# Reshaping a nanobody against a Bacillaceae glutaredoxin domain

Our target was a glutaredoxin domain-containing protein from Bacillaceae: MKKNYGVTVFTMPHCPACINLKKWLIKENITFTEKDIIKDLKAQKEFEDLSLKYTPTIFIENGEETHKFIGAPIKELEKILLSESSSK

We began with this nanobody: QVQLQESGGGLVQAGGSLRLSCAASGSISGIVRIGWYRQAPGKEREQVAGITSDGETLYADSVKGRFTISRDNDTVYLQMNSLKPEDTAVYYCAAWSVRGGPPWRPLMYWGQGTQVTVSS

The two are predicted to dock like this:
Amino acid sequence: MKKNYGVTVFTMPHCPACINLKKWLIKENITFTEKDIIKDLKAQKEFEDLSLKYTPTIFIENGEETHKFIGAPIKELEKILLSESSSK
Amino acid sequence: QVQLQESGGGLVQAGGSLRLSCAASGSISGIVRIGWYRQAPGKEREQVAGITSDGETLYADSVKGRFTISRDNDTVYLQMNSLKPEDTAVYYCAAWSVRGGPPWRPLMYWGQGTQVTVSS
């Protein structure tokens, strides 16, 4: 059974860390919502309203907790997303 | 550094047209989007239109079908047709750039703004 997390990633074009994060999420079969702050006006507004400054910024939510990370800290993401996930 | 120079604002009657220009100069190779914001008195600044470095155009619902954004080299134009009094605002050219290293950050640059006034 997959974990009950919502994963949201704020990205922009020409961001190597954004590319690497998305590749890792896809490799691990983690469903995520991408919010491209350059190509999506609503994403850009949200990024500004939350006073975010960096891409990638990732939010992981499960109804009880919200985790926020800046950059692509794969080891920390593994602890949250993969510790109870099915093996592949 | 990116410098943005706007021009083309002014006074026009409702139903009229204006064309805004924004010339970008400086370190422009990193720009991923140039566009327009506007701010009316007593309101929040809002996005109006944008054009990405790969040519995609973006419009706010309030201006779709009336405004057209285009780019010629380092100059971006906003053709504003069928103007309404509600379009009265200061219009700002803005550019998004990709700079630096980890953590990666977008940088925004702003022009000084040009007034557009639409009389009824």

All the structures and binding effects you will meet here were computed, and none was measured. Residues are numbered sequentially along each chain, without an antibody scheme.

The site spanned the target's stretch from Met12 to Asn20, a loop and helix from Ile37 to Glu48, and the nearby Lys53 to Pro56 and Ile70. The nanobody's CDR3 reached across the target's Met12, Cys15 and Tyr54, while CDR1, CDR2 and the framework gathered around its Ile38, Lys39, Leu41 and Gln44. At each step, a script altered the incumbent, the best design so far. Substitutions always refer to the binder.

## Tyr59Phe + Pro106Ser

Tyr59 in CDR2 grazed the target's Leu41, and Pro106 in CDR3 rested against its Met12 and Ile37. The pair was predicted to impair binding, and we kept the starting design. No reliable pose emerged. A small polar serine may suit that hydrophobic patch poorly, though we cannot separate the two substitutions.

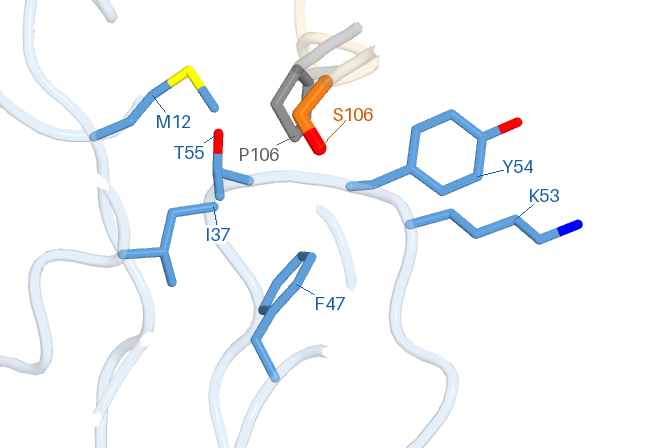
Pro106Ser near the target's Met12, Ile37 and Phe47, with the old side chain gray, the new one orange and target residues blue. Only one of the repeated predictions is pictured each time, with dashes for its possible hydrogen bonds; a bond that most other predictions lack is treated as absent in the text.

## Ser53Tyr + Arg105Asp

Ser53 in CDR2 brushed the target's His14, while Arg105 in CDR3 lay against its Tyr54. These substitutions were predicted to destabilize the complex and were dropped. Again the pose was too uncertain to read. Tyrosine might have crowded the interface, or aspartate might have been too short to cover the target's ring.

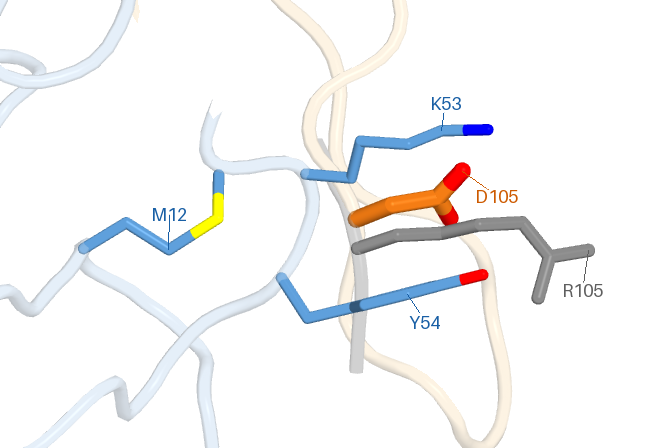
Arg105Asp beside the target's Met12, Lys53 and Tyr54.

## Arg33Lys

In CDR1, Arg33 packed against the target's Ile38 and hydrogen-bonded to that residue's backbone and to Gln44. Lysine was predicted to improve binding, giving us a new incumbent. It kept those interactions. Meanwhile, the binder's Trp96 gained a hydrogen bond to the target's Gln44, and the binder's Gln47 stopped packing there. Perhaps the slimmer lysine let its neighbor settle differently.

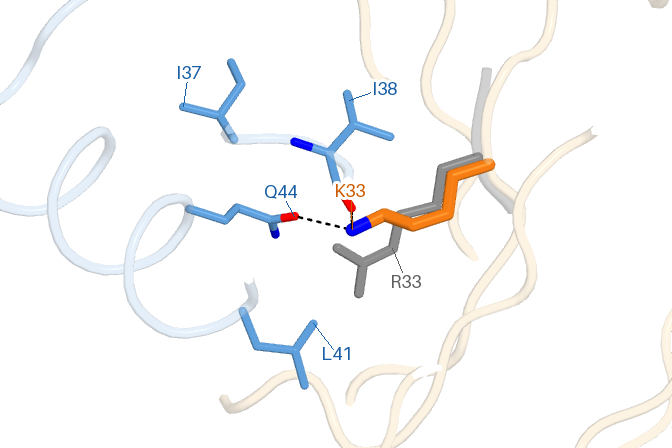
Arg33Lys with the target's Ile38 and Gln44.

## Trp104Ser + Arg105Glu + Met108Lys

Now consider CDR3. Trp104 covered the target's Cys15 and Pro16 and shared a backbone hydrogen bond with its Thr55. Arg105 leaned on the target's Tyr54, and Met108 only skimmed its Glu48. Together, the substitutions were predicted to boost binding, and all were carried forward.

Ser104 gave up the target's Pro16 but kept Cys15 and the backbone bond, which needs no large side chain. Glu105 still lay against the target's Tyr54, so a negative charge could be accommodated here. Lys108 formed a salt bridge with the target's Glu48, and the binder's Pro103 regained contact with its Ile70. The salt bridge is an appealing explanation, but it was never tested alone.

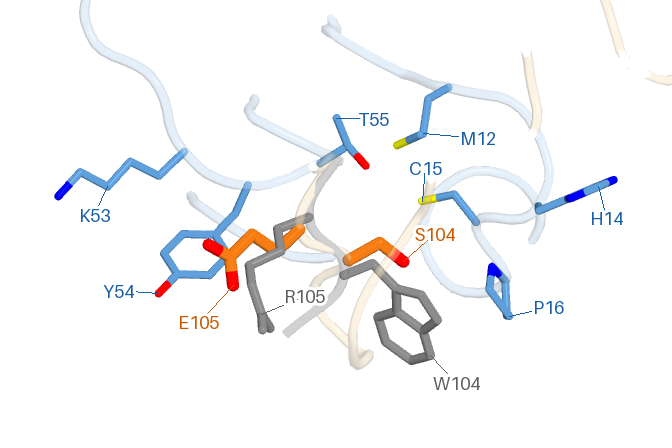
Trp104Ser + Arg105Glu near the target's Cys15, Pro16, Tyr54 and Thr55.

## Gly100Tyr + Pro102Tyr

Further back along CDR3, Gly100 had no lasting contact and Pro102 hardly reached the target's Ala17. The two tyrosines were predicted to stabilize the complex, so this became the incumbent. Tyr100 packed against the target's His14 and hydrogen-bonded to it. Tyr102 covered the target's Pro16 and Ala17 and hydrogen-bonded to its Asn20. Tyrosine offers both a broad ring and a hydroxyl, which probably suited this partly polar surface.

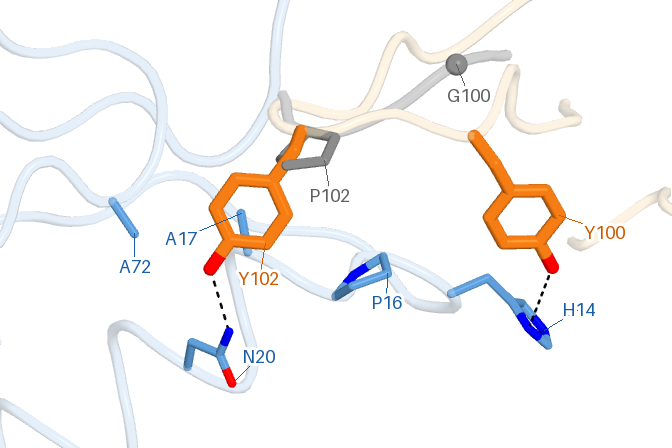
Gly100Tyr + Pro102Tyr with the target's His14, Pro16, Ala17 and Asn20.

## Thr52Leu + Tyr100Leu

Thr52 in CDR2 lightly touched the target's Ile38 and Lys39, while Tyr100 engaged its His14. Predicted binding was essentially unchanged, and the incumbent stayed. Leu52 packed against both target neighbors, and Leu100 traded His14 for the target's Pro16. The binder's Asp54 also lost its salt bridge to the target's Lys39. Gains and losses may have canceled.

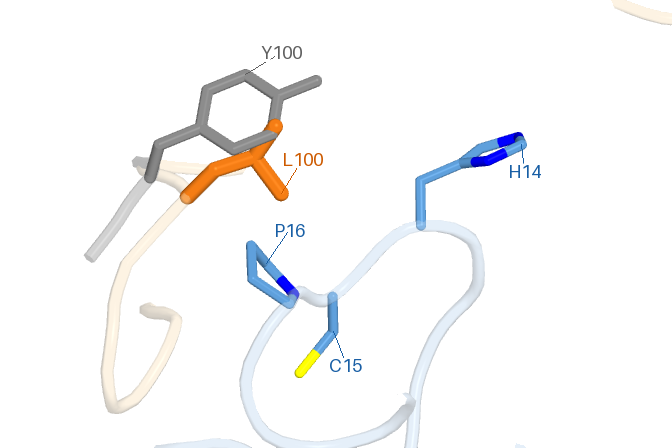
Tyr100Leu beside the target's His14, Cys15 and Pro16.

## Lys33Arg + Trp96Leu

Lys33 packed on the target's Ile38 and bonded to its backbone. Trp96 in CDR3 touched the target's Ile38 and Gln44, hydrogen-bonding to the latter. The combination was predicted to improve binding, and we adopted it.

Leu96 touched only Ile38 on the target. The restored Arg33 kept the backbone bond and, along with the binder's Tyr37, hydrogen-bonded to the target's Gln44. Tyr100 also spread onto the target's Cys15 and Pro16. Removing the bulky tryptophan may have given the polar groups better access to that glutamine.

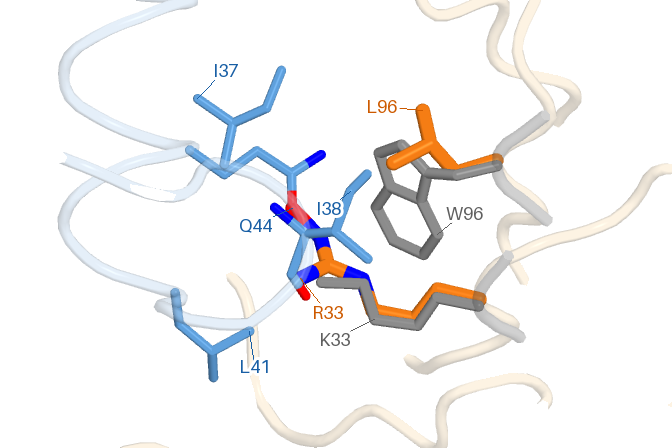
Lys33Arg + Trp96Leu near the target's Ile38 and Gln44.

## Gly30Ser + Asp54Glu

Gly30 in CDR1 made no steady contact, whereas Asp54 in CDR2 formed a salt bridge with the target's Lys39. The prediction showed no real change in binding, so neither substitution was kept. Ser30 stayed off the target. The longer Glu54 exchanged the salt bridge for a hydrogen bond to the target's His14, apparently an even trade.

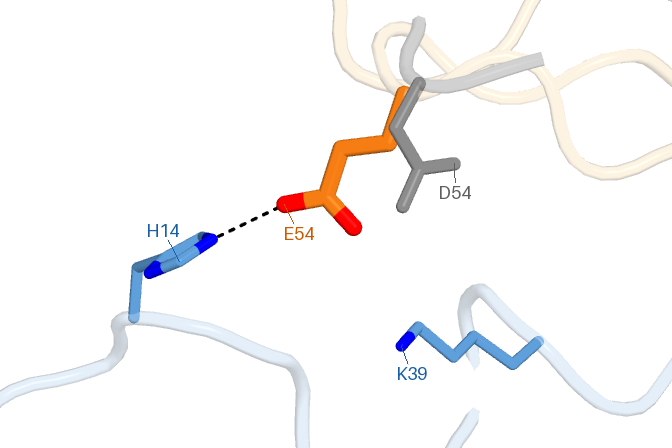
Asp54Glu with the target's His14 and Lys39.

## Arg33Pro + Leu58Phe + Val98Leu

Arg33 bonded to the target's Ile38 backbone and Gln44, Leu58 in CDR2 lay across its Lys39 and Leu41, and Val98 in CDR3 touched its Met12. This set was predicted to diminish binding sharply and was rejected.

Pro33 had no steady contact, Phe58 kept only the target's Lys39, and Leu98 stayed on its Met12. The binder's Val32 also lost the target's Ile38, and Asp54 lost its salt bridge. Proline cannot donate hydrogen bonds, making it the leading suspect, although the other substitutions may have contributed.

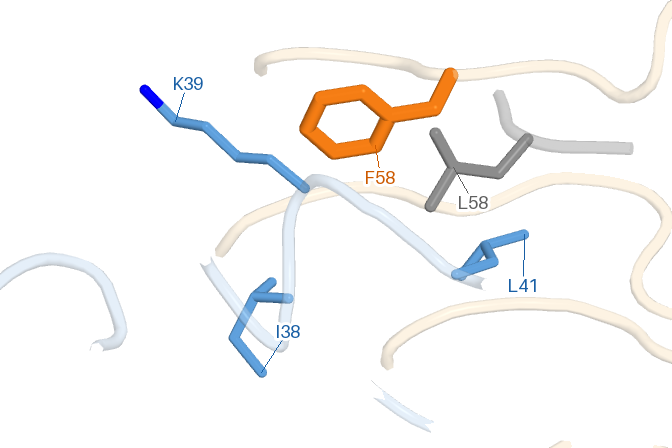
Leu58Phe beside the target's Ile38, Lys39 and Leu41.

## Arg33Lys + Ser97Ala

Arg33 held the target's Ile38 backbone and Gln44, while Ser97 in CDR3 had no regular partner. The pair was predicted to leave binding about the same, and the incumbent stood. Lys33 made both hydrogen bonds and packed on the target's Ile38. Ala97 remained out of contact, so little had changed at the interface.

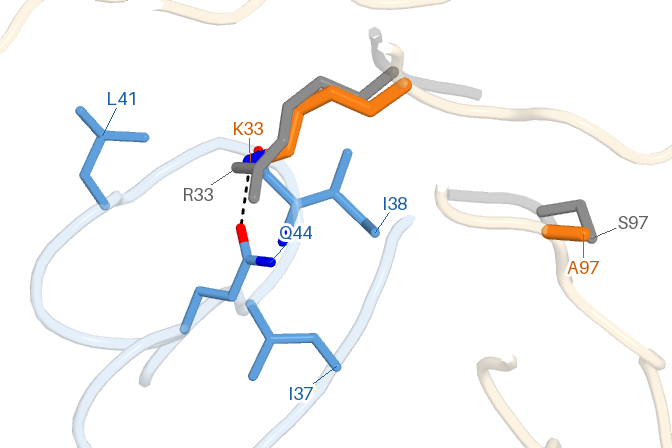
Arg33Lys + Ser97Ala near the target's Ile38 and Gln44.

## Asp54Glu + Pro106Ile

Asp54 paired with the target's Lys39, and Pro106 now nestled against its Met12, Ile37 and Phe47. Modelled stability hardly moved, and we kept neither substitution. Glu54 again switched to the target's His14. Ile106 left the target's Met12, which the binder's Tyr100 picked up, but retained Ile37 and Phe47 and reached Lys53 and Thr55. Unlike proline, isoleucine has a backbone NH, and it formed a backbone hydrogen bond with the target's Lys53.

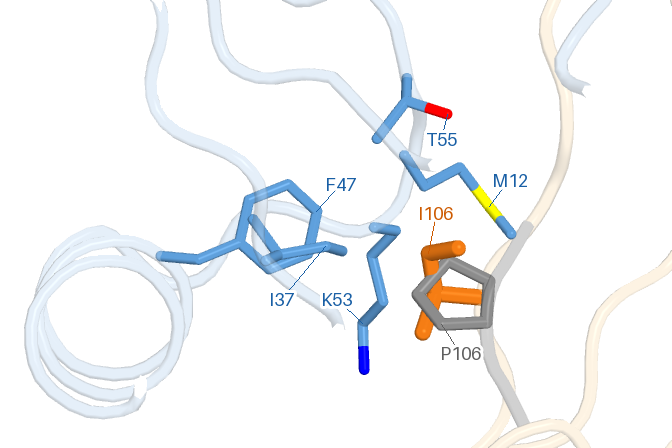
Pro106Ile among the target's Met12, Ile37, Phe47, Lys53 and Thr55.

## Pro106Ile

What about replacing Pro106 alone, on that same target patch of Met12, Ile37 and Phe47? Binding was predicted to hold steady, so proline stayed. Ile106 again lost the target's Met12 while gaining packing and a backbone bond at its Lys53. Either hydrophobic residue seemed to serve, and an added hydrogen bond did not guarantee a predicted gain.

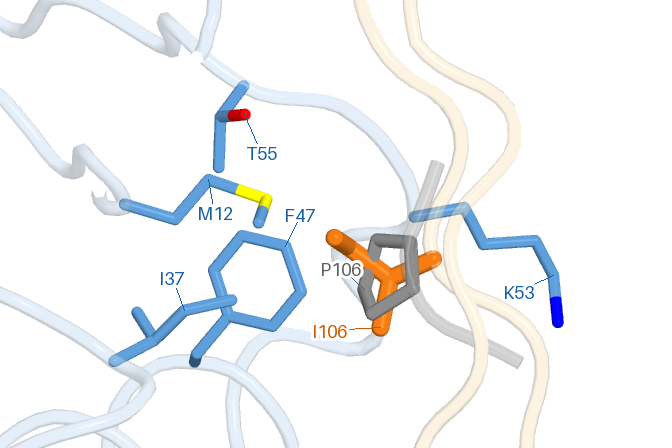
Pro106Ile with the target's Met12, Ile37, Phe47 and Lys53.

## Leu58Thr + Tyr59Ile

Leu58 spanned the target's Lys39 and Leu41, with Tyr59 just reaching the latter. These substitutions were predicted to destabilize the complex and were discarded. Thr58 touched only the target's Leu41, Ile59 made no lasting contact, and the binder's Arg33 lost its bond to the target's Gln44. Threonine may have been too short to cover the lysine's hydrocarbon stem, though losing Tyr59 could also have mattered.

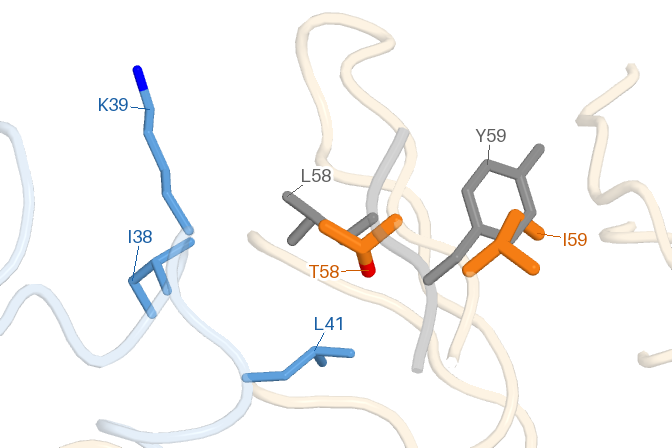
Leu58Thr + Tyr59Ile near the target's Ile38, Lys39 and Leu41.

## Arg33Lys

Here Arg33, bonded to the target's Ile38 backbone and Gln44, was replaced on its own. No appreciable effect on binding was predicted, and arginine remained. Lysine preserved both bonds and packed on the target's Ile38, while the binder's Asp54 lost its salt bridge. Recall that this same substitution was favored with Trp96 present. Its value evidently depended on the surrounding design.

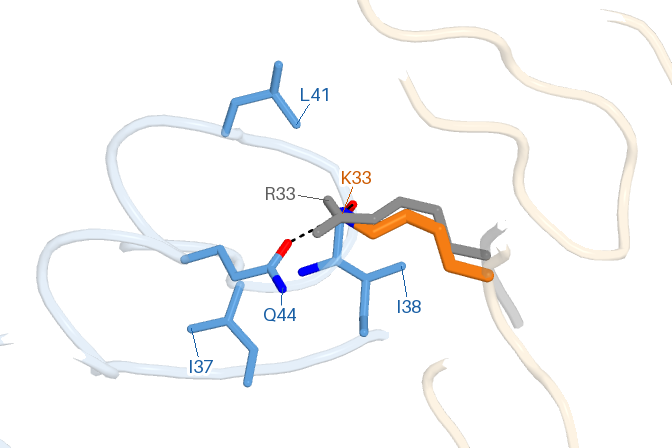
Arg33Lys beside the target's Ile38, Leu41 and Gln44.

## Asp54Glu

Asp54, the partner of the target's Lys39, was also changed alone. The complex was predicted to be about as stable as before, leaving the incumbent in place. This time Glu54 kept the salt bridge and also hydrogen-bonded to the target's His14. The contacts do not explain why that brought no advantage.

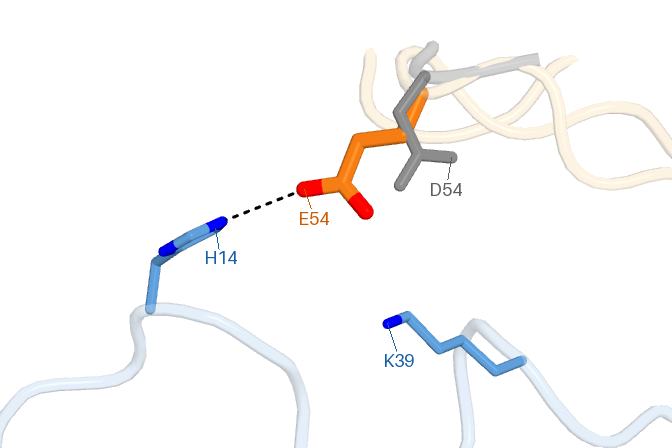
Asp54Glu near the target's His14 and Lys39.

## Arg33Lys + Tyr100Arg

Arg33 bonded to the target's Ile38 backbone and Gln44, and Tyr100 covered its His14, Cys15 and Pro16. The pair was predicted to impair binding, and we set it aside. Lys33 kept the usual bonds. Arg100 touched the target's His14 and bonded to the backbone of its Pro13 and His14, but abandoned Cys15 and Pro16. Since Arg33Lys alone had been neutral, Arg100 was the likelier cause. Tyrosine and leucine may simply suit this surface better than a charged group.

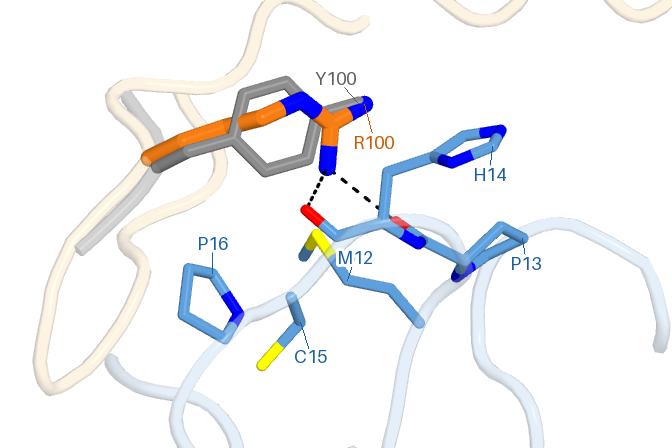
Tyr100Arg with the target's Pro13, His14, Cys15 and Pro16.

## Arg33Lys + Asp54Glu + Thr57Pro

Arg33 engaged the target's Ile38 and Gln44, Asp54 paired with its Lys39, and Thr57 in CDR2 had no steady contact. Predicted binding stayed level, as did our choice of incumbent. Lys33 retained the hydrogen bonds, Glu54 merely brushed the target's His14, and Pro57 made no contact of note. The binder's Glu56 also lost its salt bridge to the target's Lys39, and Pro106 lost the target's Ile37. Those salt bridges were apparently dispensable here.

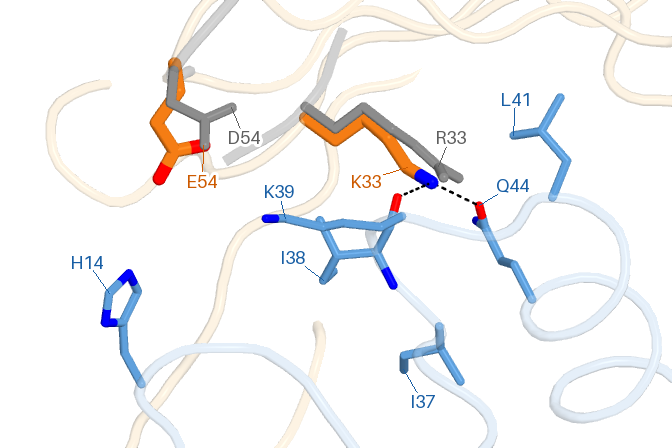
Arg33Lys + Asp54Glu near the target's His14, Ile38, Lys39 and Gln44.

## The resulting design

The best design came from the Lys33Arg + Trp96Leu step: QVQLQESGGGLVQAGGSLRLSCAASGSISGIVRIGWYRQAPGKEREQVAGITSDGETLYADSVKGRFTISRDNDTVYLQMNSLKPEDTAVYYCAALSVRYGYPSEPLKYWGQGTQVTVSS

It was predicted to bind far better than the start, with a confidently modelled interface. Position 33 had returned to arginine, so every net change lay in CDR3: Trp96Leu + Gly100Tyr + Pro102Tyr + Trp104Ser + Arg105Glu + Met108Lys.

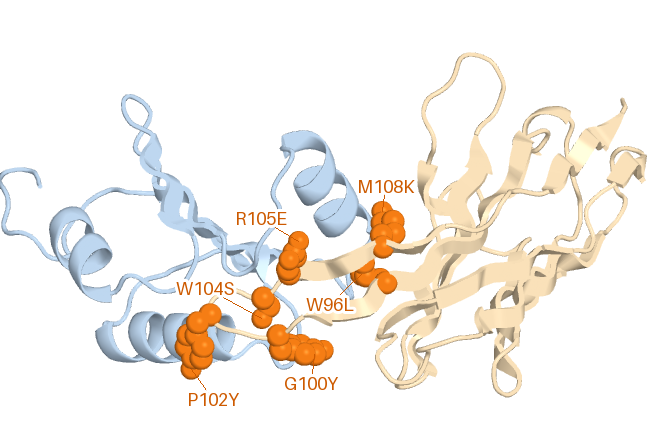
The final complex, with the target pale blue, the binder pale orange and side chains that differ from the start as orange spheres.

## What this target wants

The predictions favored a long hydrogen-bond donor, arginine or lysine, at binder position 33, facing the target's Ile38 backbone and Gln44. Around it, the binder's Val32 and Leu96 covered the target's Ile38, and Leu58 covered its Lys39 and Leu41. From the framework, Tyr37, Glu44 and Gln47 met the target's Gln44, Lys45 and Leu41, respectively.

In CDR3, the predictions favored tyrosines at 100 and 102 over the target's His14 to Asn20, and proline or isoleucine at 106 against its Ile37 and Phe47. Serine sufficed at 104 for the backbone bond to the target's Thr55, with Pro103 and Glu105 against its Tyr54. Lysine at 108 complemented the target's Glu48, while either acid served at binder position 54.

The predictions argued against proline at 33 and arginine at 100 and, more tentatively, against replacing Leu58 or Tyr59, placing serine at 106, or combining Ser53Tyr with Arg105Asp. Each of those warnings came from combined substitutions, so treat the individual blame as an inference.